User: The target is a probable chorismate pyruvate-lyase from Alteromonadaceae.

Target sequence: MLDTSSLTERLQAHCRQFSVQVIGQARCALSVEETQKLGGIKEAVVREVILLGDGVPWVYARSVLPISMCEGAGAAFDGLGSQPLGKILFNDARFVRAPFELGRVTAPSELHTNWVNDAHMPLWGRRSVFHFEQQRLMVAEIFLPASPAYKHVVQGIHESI

Starting minibinder: SSKAAREREIRRRMFLAMLEGNDELAAKIRRENGIEGEPEIIWIPADEVRSELPPEMFEGLLIYLSLKGTEASTRRFLELARRYLAKQ

Co-folded model of the target and the binder:
Amino acid sequence: MLDTSSLTERLQAHCRQFSVQVIGQARCALSVEETQKLGGIKEAVVREVILLGDGVPWVYARSVLPISMCEGAGAAFDGLGSQPLGKILFNDARFVRAPFELGRVTAPSELHTNWVNDAHMPLWGRRSVFHFEQQRLMVAEIFLPASPAYKHVVQGIHESI
Amino acid sequence: SSKAAREREIRRRMFLAMLEGNDELAAKIRRENGIEGEPEIIWIPADEVRSELPPEMFEGLLIYLSLKGTEASTRRFLELARRYLAKQ
């Protein structure tokens, strides 16, 4: 089972300085697919971040959060700032994670074009829906070209034991 | 339903083609089955792939995508993936 709550800690083991860059956090209309995954809600707070190791972009993350969980008294994600979302999700047992989805970024696409000079390099990702009471939220993570995930795979293929 | 089962099989075939690096085959499968547009990311539930893969390959795929694996387990996964895809 993939564990999104520990990704930050694993990435930190591969660099001297780990950082989070918030690209944006705002109310957005959801795509039809996102609406379907989240039980019919059509608008949510969408948070986008880049996770960096030693200043190098490693992960693009898109979180789709119910507005009620971001705004108002007692909101679970109030004051999140540049904190990793997984810290909240991992520390509160009321969050129940649905099984992961595996993703492949298509080429050409805006996401692929923004991050890849080689049109043939595949980008991979993972996504989970979390349930909190009767609400759902979704976190998607795309591993960017410099991610340690790709370096470990290549090294493993080419080395004998 | 039979529609859900067909859609699941189509996505499985697309995913496996992309896993072996054959994006042209994945695009052909998409067009032949009436999936319009160019979705930016193709998502498939991990459980949909589990039943179509050897158990050690499925565990290796999870390790590969989660950064939890060792170099040896990652190499094992990629070797098994090549063998599985060569049988298709």

All structures and binding outcomes here are computed predictions, not measurements. What does T74V do in the binder's fourth helix?

Reply: The starting design has no reliable placement on the target, so T74 has no assignable partners. The change is predicted to be neutral. Replacing the hydroxyl with a methyl leaves the placement uncertain, and the start remains the incumbent.

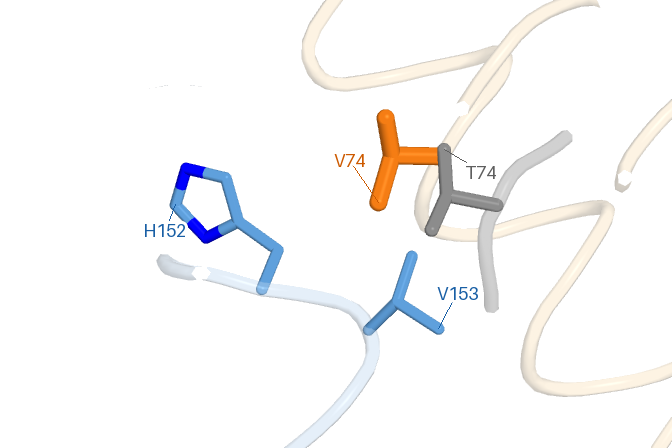
Binder change T74V, with the old side chain gray, the new one orange, and target H152 and V153 blue. Dashes in these pictures mark polar contacts in a single prediction; the text counts only contacts that most of the models share.

User: What about L19R, in the first helix?

Reply: The partners of binder L19 are likewise unknown. Predicted affinity decreases. A charge replaces a hydrophobic side chain, but there are no dependable contacts to explain the loss.

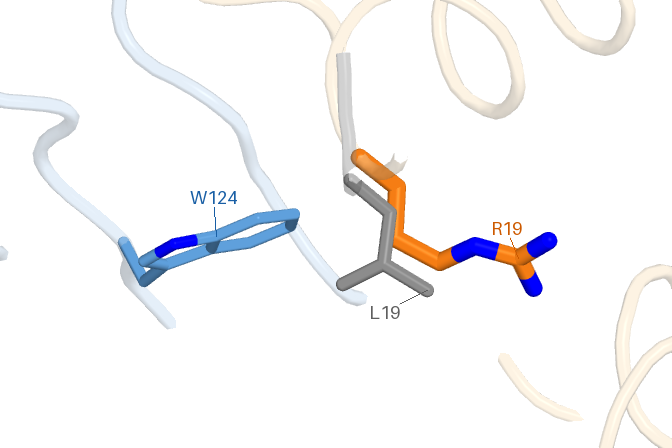
Binder change L19R with target W124.

User: And P45L, in the binder's strand?

Reply: P45 has no defined contacts, and predicted affinity holds about level. Removing proline's backbone constraint does not settle the binder onto the target.

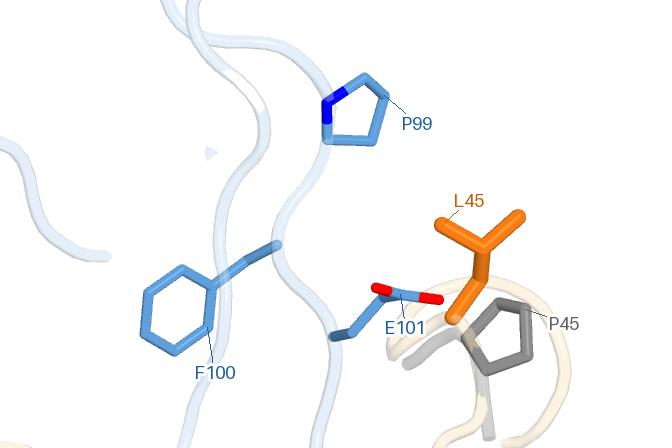
Binder change P45L with target P99, F100 and E101.

User: How does R82K fare in the fourth helix?

Reply: Binder R82 has no established partner. The change is predicted to be neutral. It preserves the positive charge, and the docking stays unresolved.

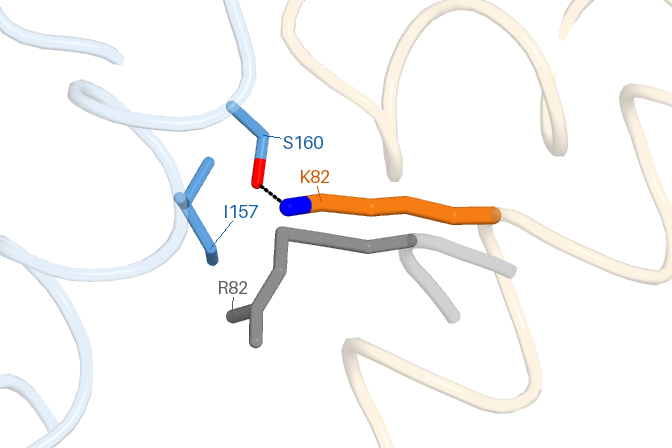
Binder change R82K with target I157 and S160.

User: What happens with W43E, in the strand?

Reply: What binder W43 touches is unclear at this stage. The change is predicted to be deleterious. Trading a large aromatic ring for a carboxylate may remove useful packing surface, though no reliable complex confirms that.

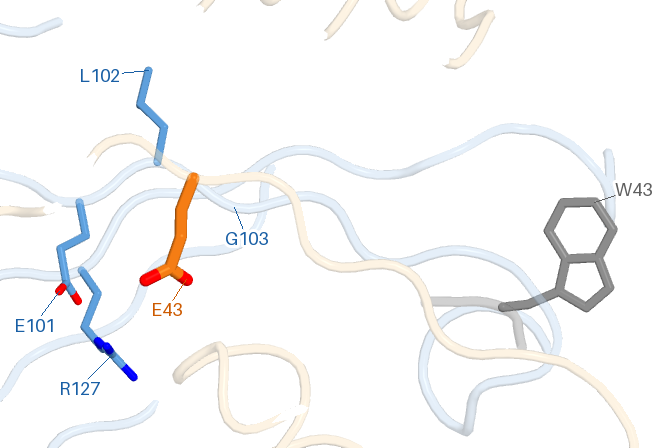
Binder change W43E, with the old binder overlaid on the new pose, beside target E101, L102, G103 and R127.

User: And its neighbour, I44E?

Reply: Binder I44 also lacks assignable contacts. With glutamate, predicted affinity decreases. This stretch may prefer hydrophobic side chains, but the placement is too uncertain to show why.

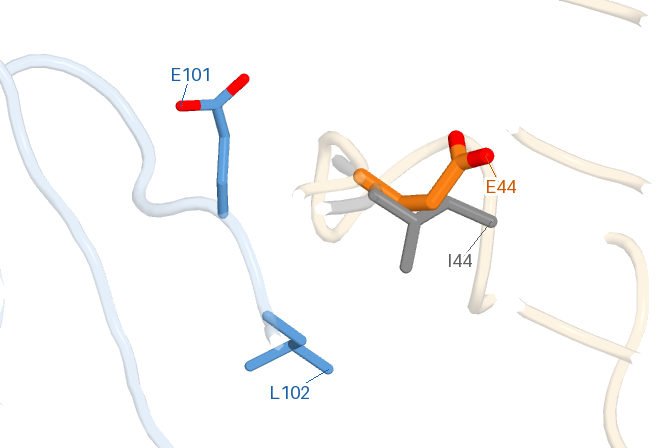
Binder change I44E with target E101 and L102.

User: What does L67G do, in the loop after the third helix?

Reply: Binder L67 cannot be located against the target, and predicted affinity is essentially unchanged. Removing the side chain yields no clear binding mode, so the start is still the incumbent.

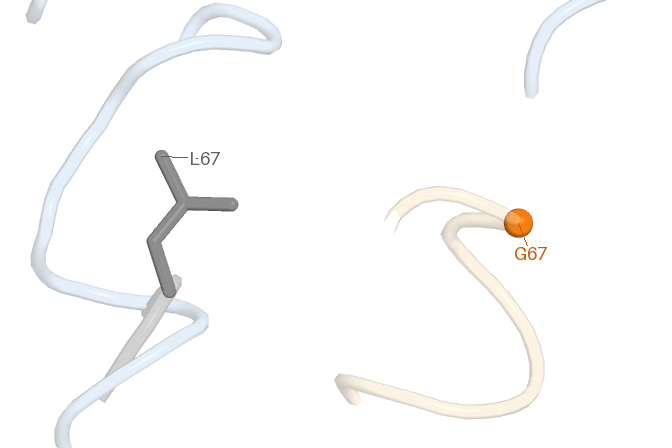
Binder change L67G, with the old binder overlaid on the new pose and no target residue near enough to draw.

User: What about a candidate combining M18I in the first helix with L62M and Y64M in the third?

Reply: None of the three old residues has a known partner. The modelled interface improves, and this candidate becomes the incumbent. The binder now takes a defined position. Its I18 rests against target R104 and W124, with a backbone hydrogen bond to R104. Binder M62 meets target F100 and L102, and binder M64 meets target V153. Reshaped hydrophobic surfaces plausibly fit better, but no single change can take the credit.

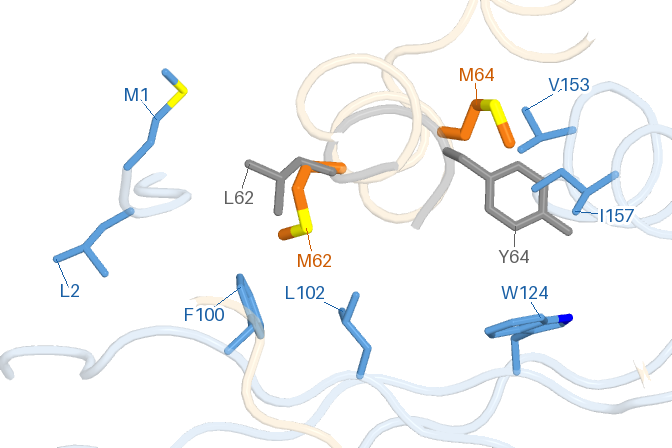
Binder changes Y64M and L62M with target residues including F100, L102, W124 and V153.

User: What does L67A do on that background?

Reply: In the incumbent, this binder loop leucine lies against target L7, R10, L11, P148 and A149. Predicted affinity increases, and the change is carried forward. A67 only grazes target L7, R10, L11, H14 and A149. Binder L61 gains contact with target L102, while binder M64 and R82 lose target V153 and S160, respectively. A smaller residue may let the neighbouring helix seat better. Glycine's neutral result comes from a background with no settled interface to adjust.

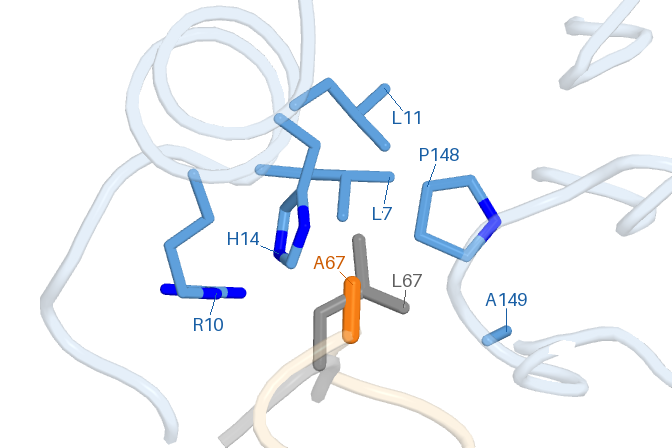
Binder change L67A with target L7, R10, L11, H14, P148 and A149.

User: How about I42E and P45H in the strand, together with L65H in the third helix?

Reply: Binder I42 forms a backbone-to-backbone hydrogen bond with target R104, and binder P45 brushes target F100 and E101. Binder L65 nestles against target W124 and F143, with a backbone hydrogen bond to R126. The modelled interface deteriorates sharply, so the incumbent stays. The candidate has no dependable placement. A polar histidine may suit that aromatic patch poorly, and glutamate may disturb the strand pairing, but the three effects cannot be separated.

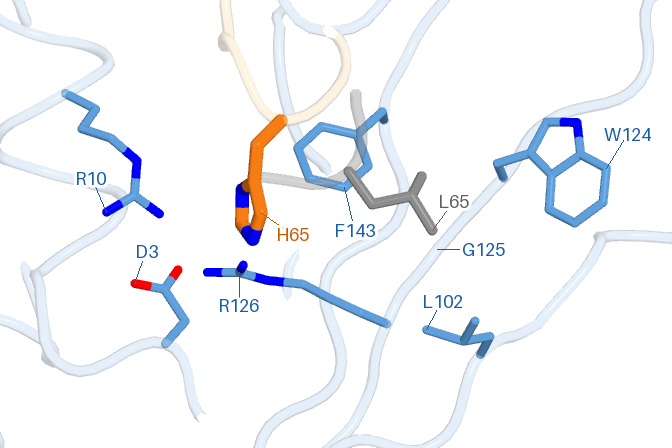
Binder change L65H, overlaid on the earlier design's pose, with target residues including L102, W124, R126 and F143.

User: And A81I, in the fourth helix?

Reply: Binder A81 contacts target I161. The change is predicted to be neutral and is not kept. I81 reaches target I157, while binder L78 loses that residue and binder L19 loses target I161. The added bulk seems merely to redistribute packing.

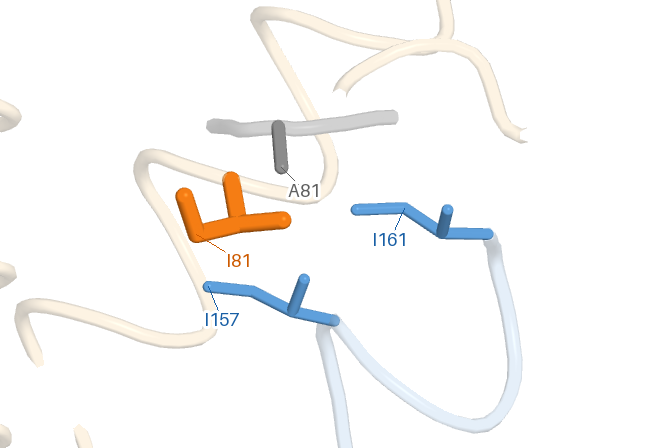
Binder change A81I with target I157 and I161.

User: What does L19A do in the first helix?

Reply: Binder L19 sits against target I161 in the incumbent. Predicted affinity decreases greatly, and leucine stays. With alanine, the binder no longer docks in a defined way. Together with L19R, this suggests a need for hydrophobic bulk. The target I161 contact alone does not explain it, since the A81I candidate loses that contact at no net cost.

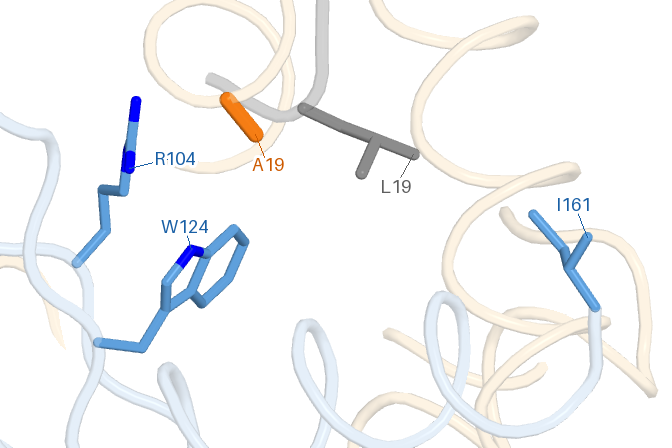
Binder change L19A with target R104, W124 and I161.

User: What about N22F, further along that helix?

Reply: Binder N22 makes no consistent contact with the target. The change is predicted to be strongly beneficial, giving a new incumbent. F22 lies across target L102, G103, R104 and W124, and the binder shifts. Binder R11 gains a hydrogen bond to the backbone of target H152, while binder R12 and F15 meet target I157 and P122, respectively. In exchange, binder I18 and L19 give up packing with target R104 and I161, and binder E40 loses its hydrogen bond to the backbone of target E110. The broad ring probably anchors the helix on a surface that small, polar asparagine leaves unused.

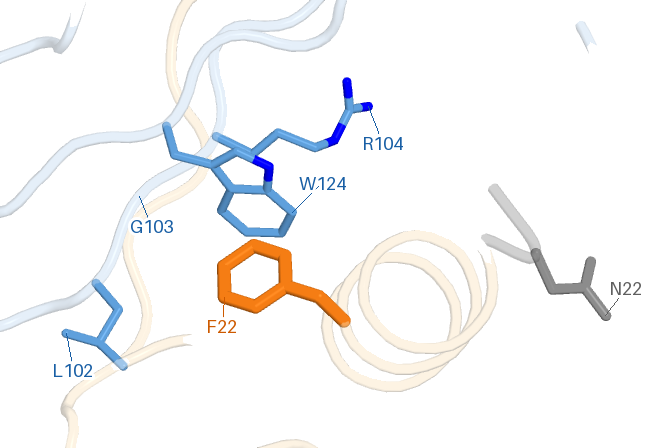
Binder change N22F, with the old binder overlaid on the new pose, beside target L102, G103, R104 and W124.

User: And F22M at the same position?

Reply: Binder F22 covers target L102, G103, R104 and W124. With methionine, the modelled interface deteriorates severely, so phenylalanine stays. M22 finds no stable partner. Binder I41 and M64 pick up target G103 and W124, respectively, but binder R11 and I63 lose their interactions with target H152, and binder L19 loses target R104. Hydrophobicity alone appears insufficient: the site probably favors a flat, rigid ring over a flexible chain.

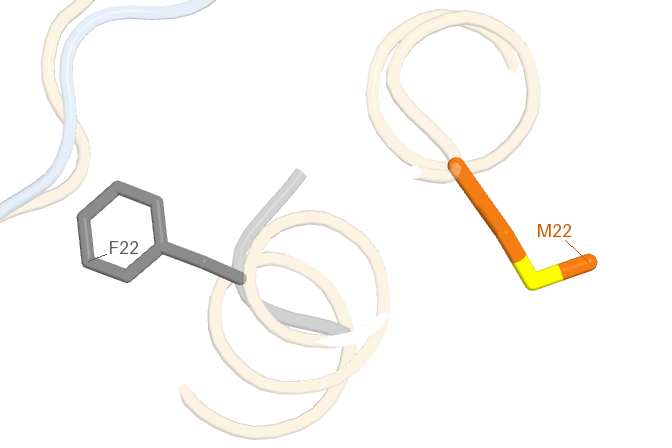
Binder change F22M, with the old binder overlaid on the new pose and no target residue within drawing range.

User: How does I42T fare in the strand?

Reply: Binder I42 pairs its backbone with that of target R104 and leans on target T106. Predicted affinity stays about the same, and the incumbent is retained. T42 only skims target L102, G103 and R104, while binder F15 gains target V154 and binder M64 gains target W124. Those gains may compensate, and threonine's branched shape, like isoleucine's, suits a strand.

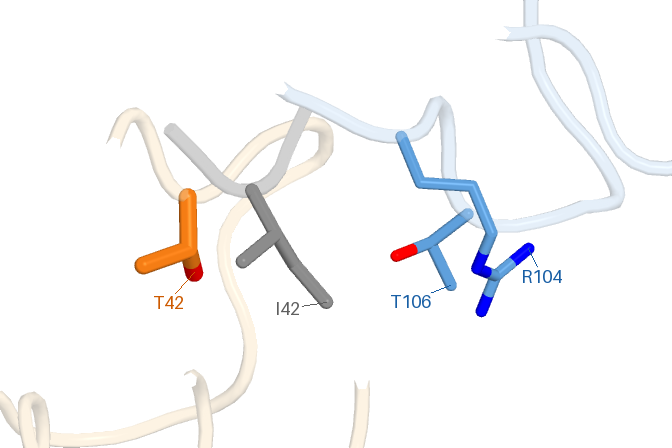
Binder change I42T with target R104 and T106.

User: Which design is best overall, and what does this target want from a binder?

Reply: The best carries M18I, N22F, L62M, Y64M and L67A. Its interface is confidently modelled, and its predicted affinity is far above the start's.

Final sequence: SSKAAREREIRRRMFLAILEGFDELAAKIRRENGIEGEPEIIWIPADEVRSELPPEMFEGLMIMLSAKGTEASTRRFLELARRYLAKQ

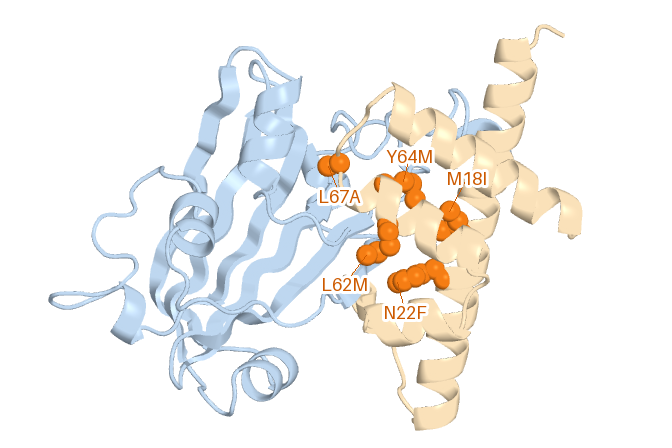
The whole final complex, with the target pale blue, the binder pale orange, and side chains that differ from the start as orange spheres.

The predictions favor hydrophobic coverage of the target's strand surface around L102, R104 and W124. On the binder, that means an aromatic ring at position 22 and leucine-like bulk at 19, supported by nonpolar F15, I18, L61, M62 and L65. A small alanine is preferred to leucine at binder position 67, beside target F143 and A149.

They also favor backbone pairing along the target's strand: binder E40, I42, I44 and A46 bond to target T106, R104, L102 and F100, respectively, while binder W43 spreads across the neighbouring sheet. Polar contacts complete the model, though no change tests them directly. Binder D23 and K68 form salt bridges with target R104 and D3, and binder R11 and S73 hydrogen-bond to target H152.

On the binder, the predictions disfavor arginine or alanine at 19, asparagine or methionine at 22, and the combination of I42E, P45H and L65H, although threonine is tolerated at 42. Judging from the starting background, they also favor keeping 43 and 44 hydrophobic and avoiding glutamate at either.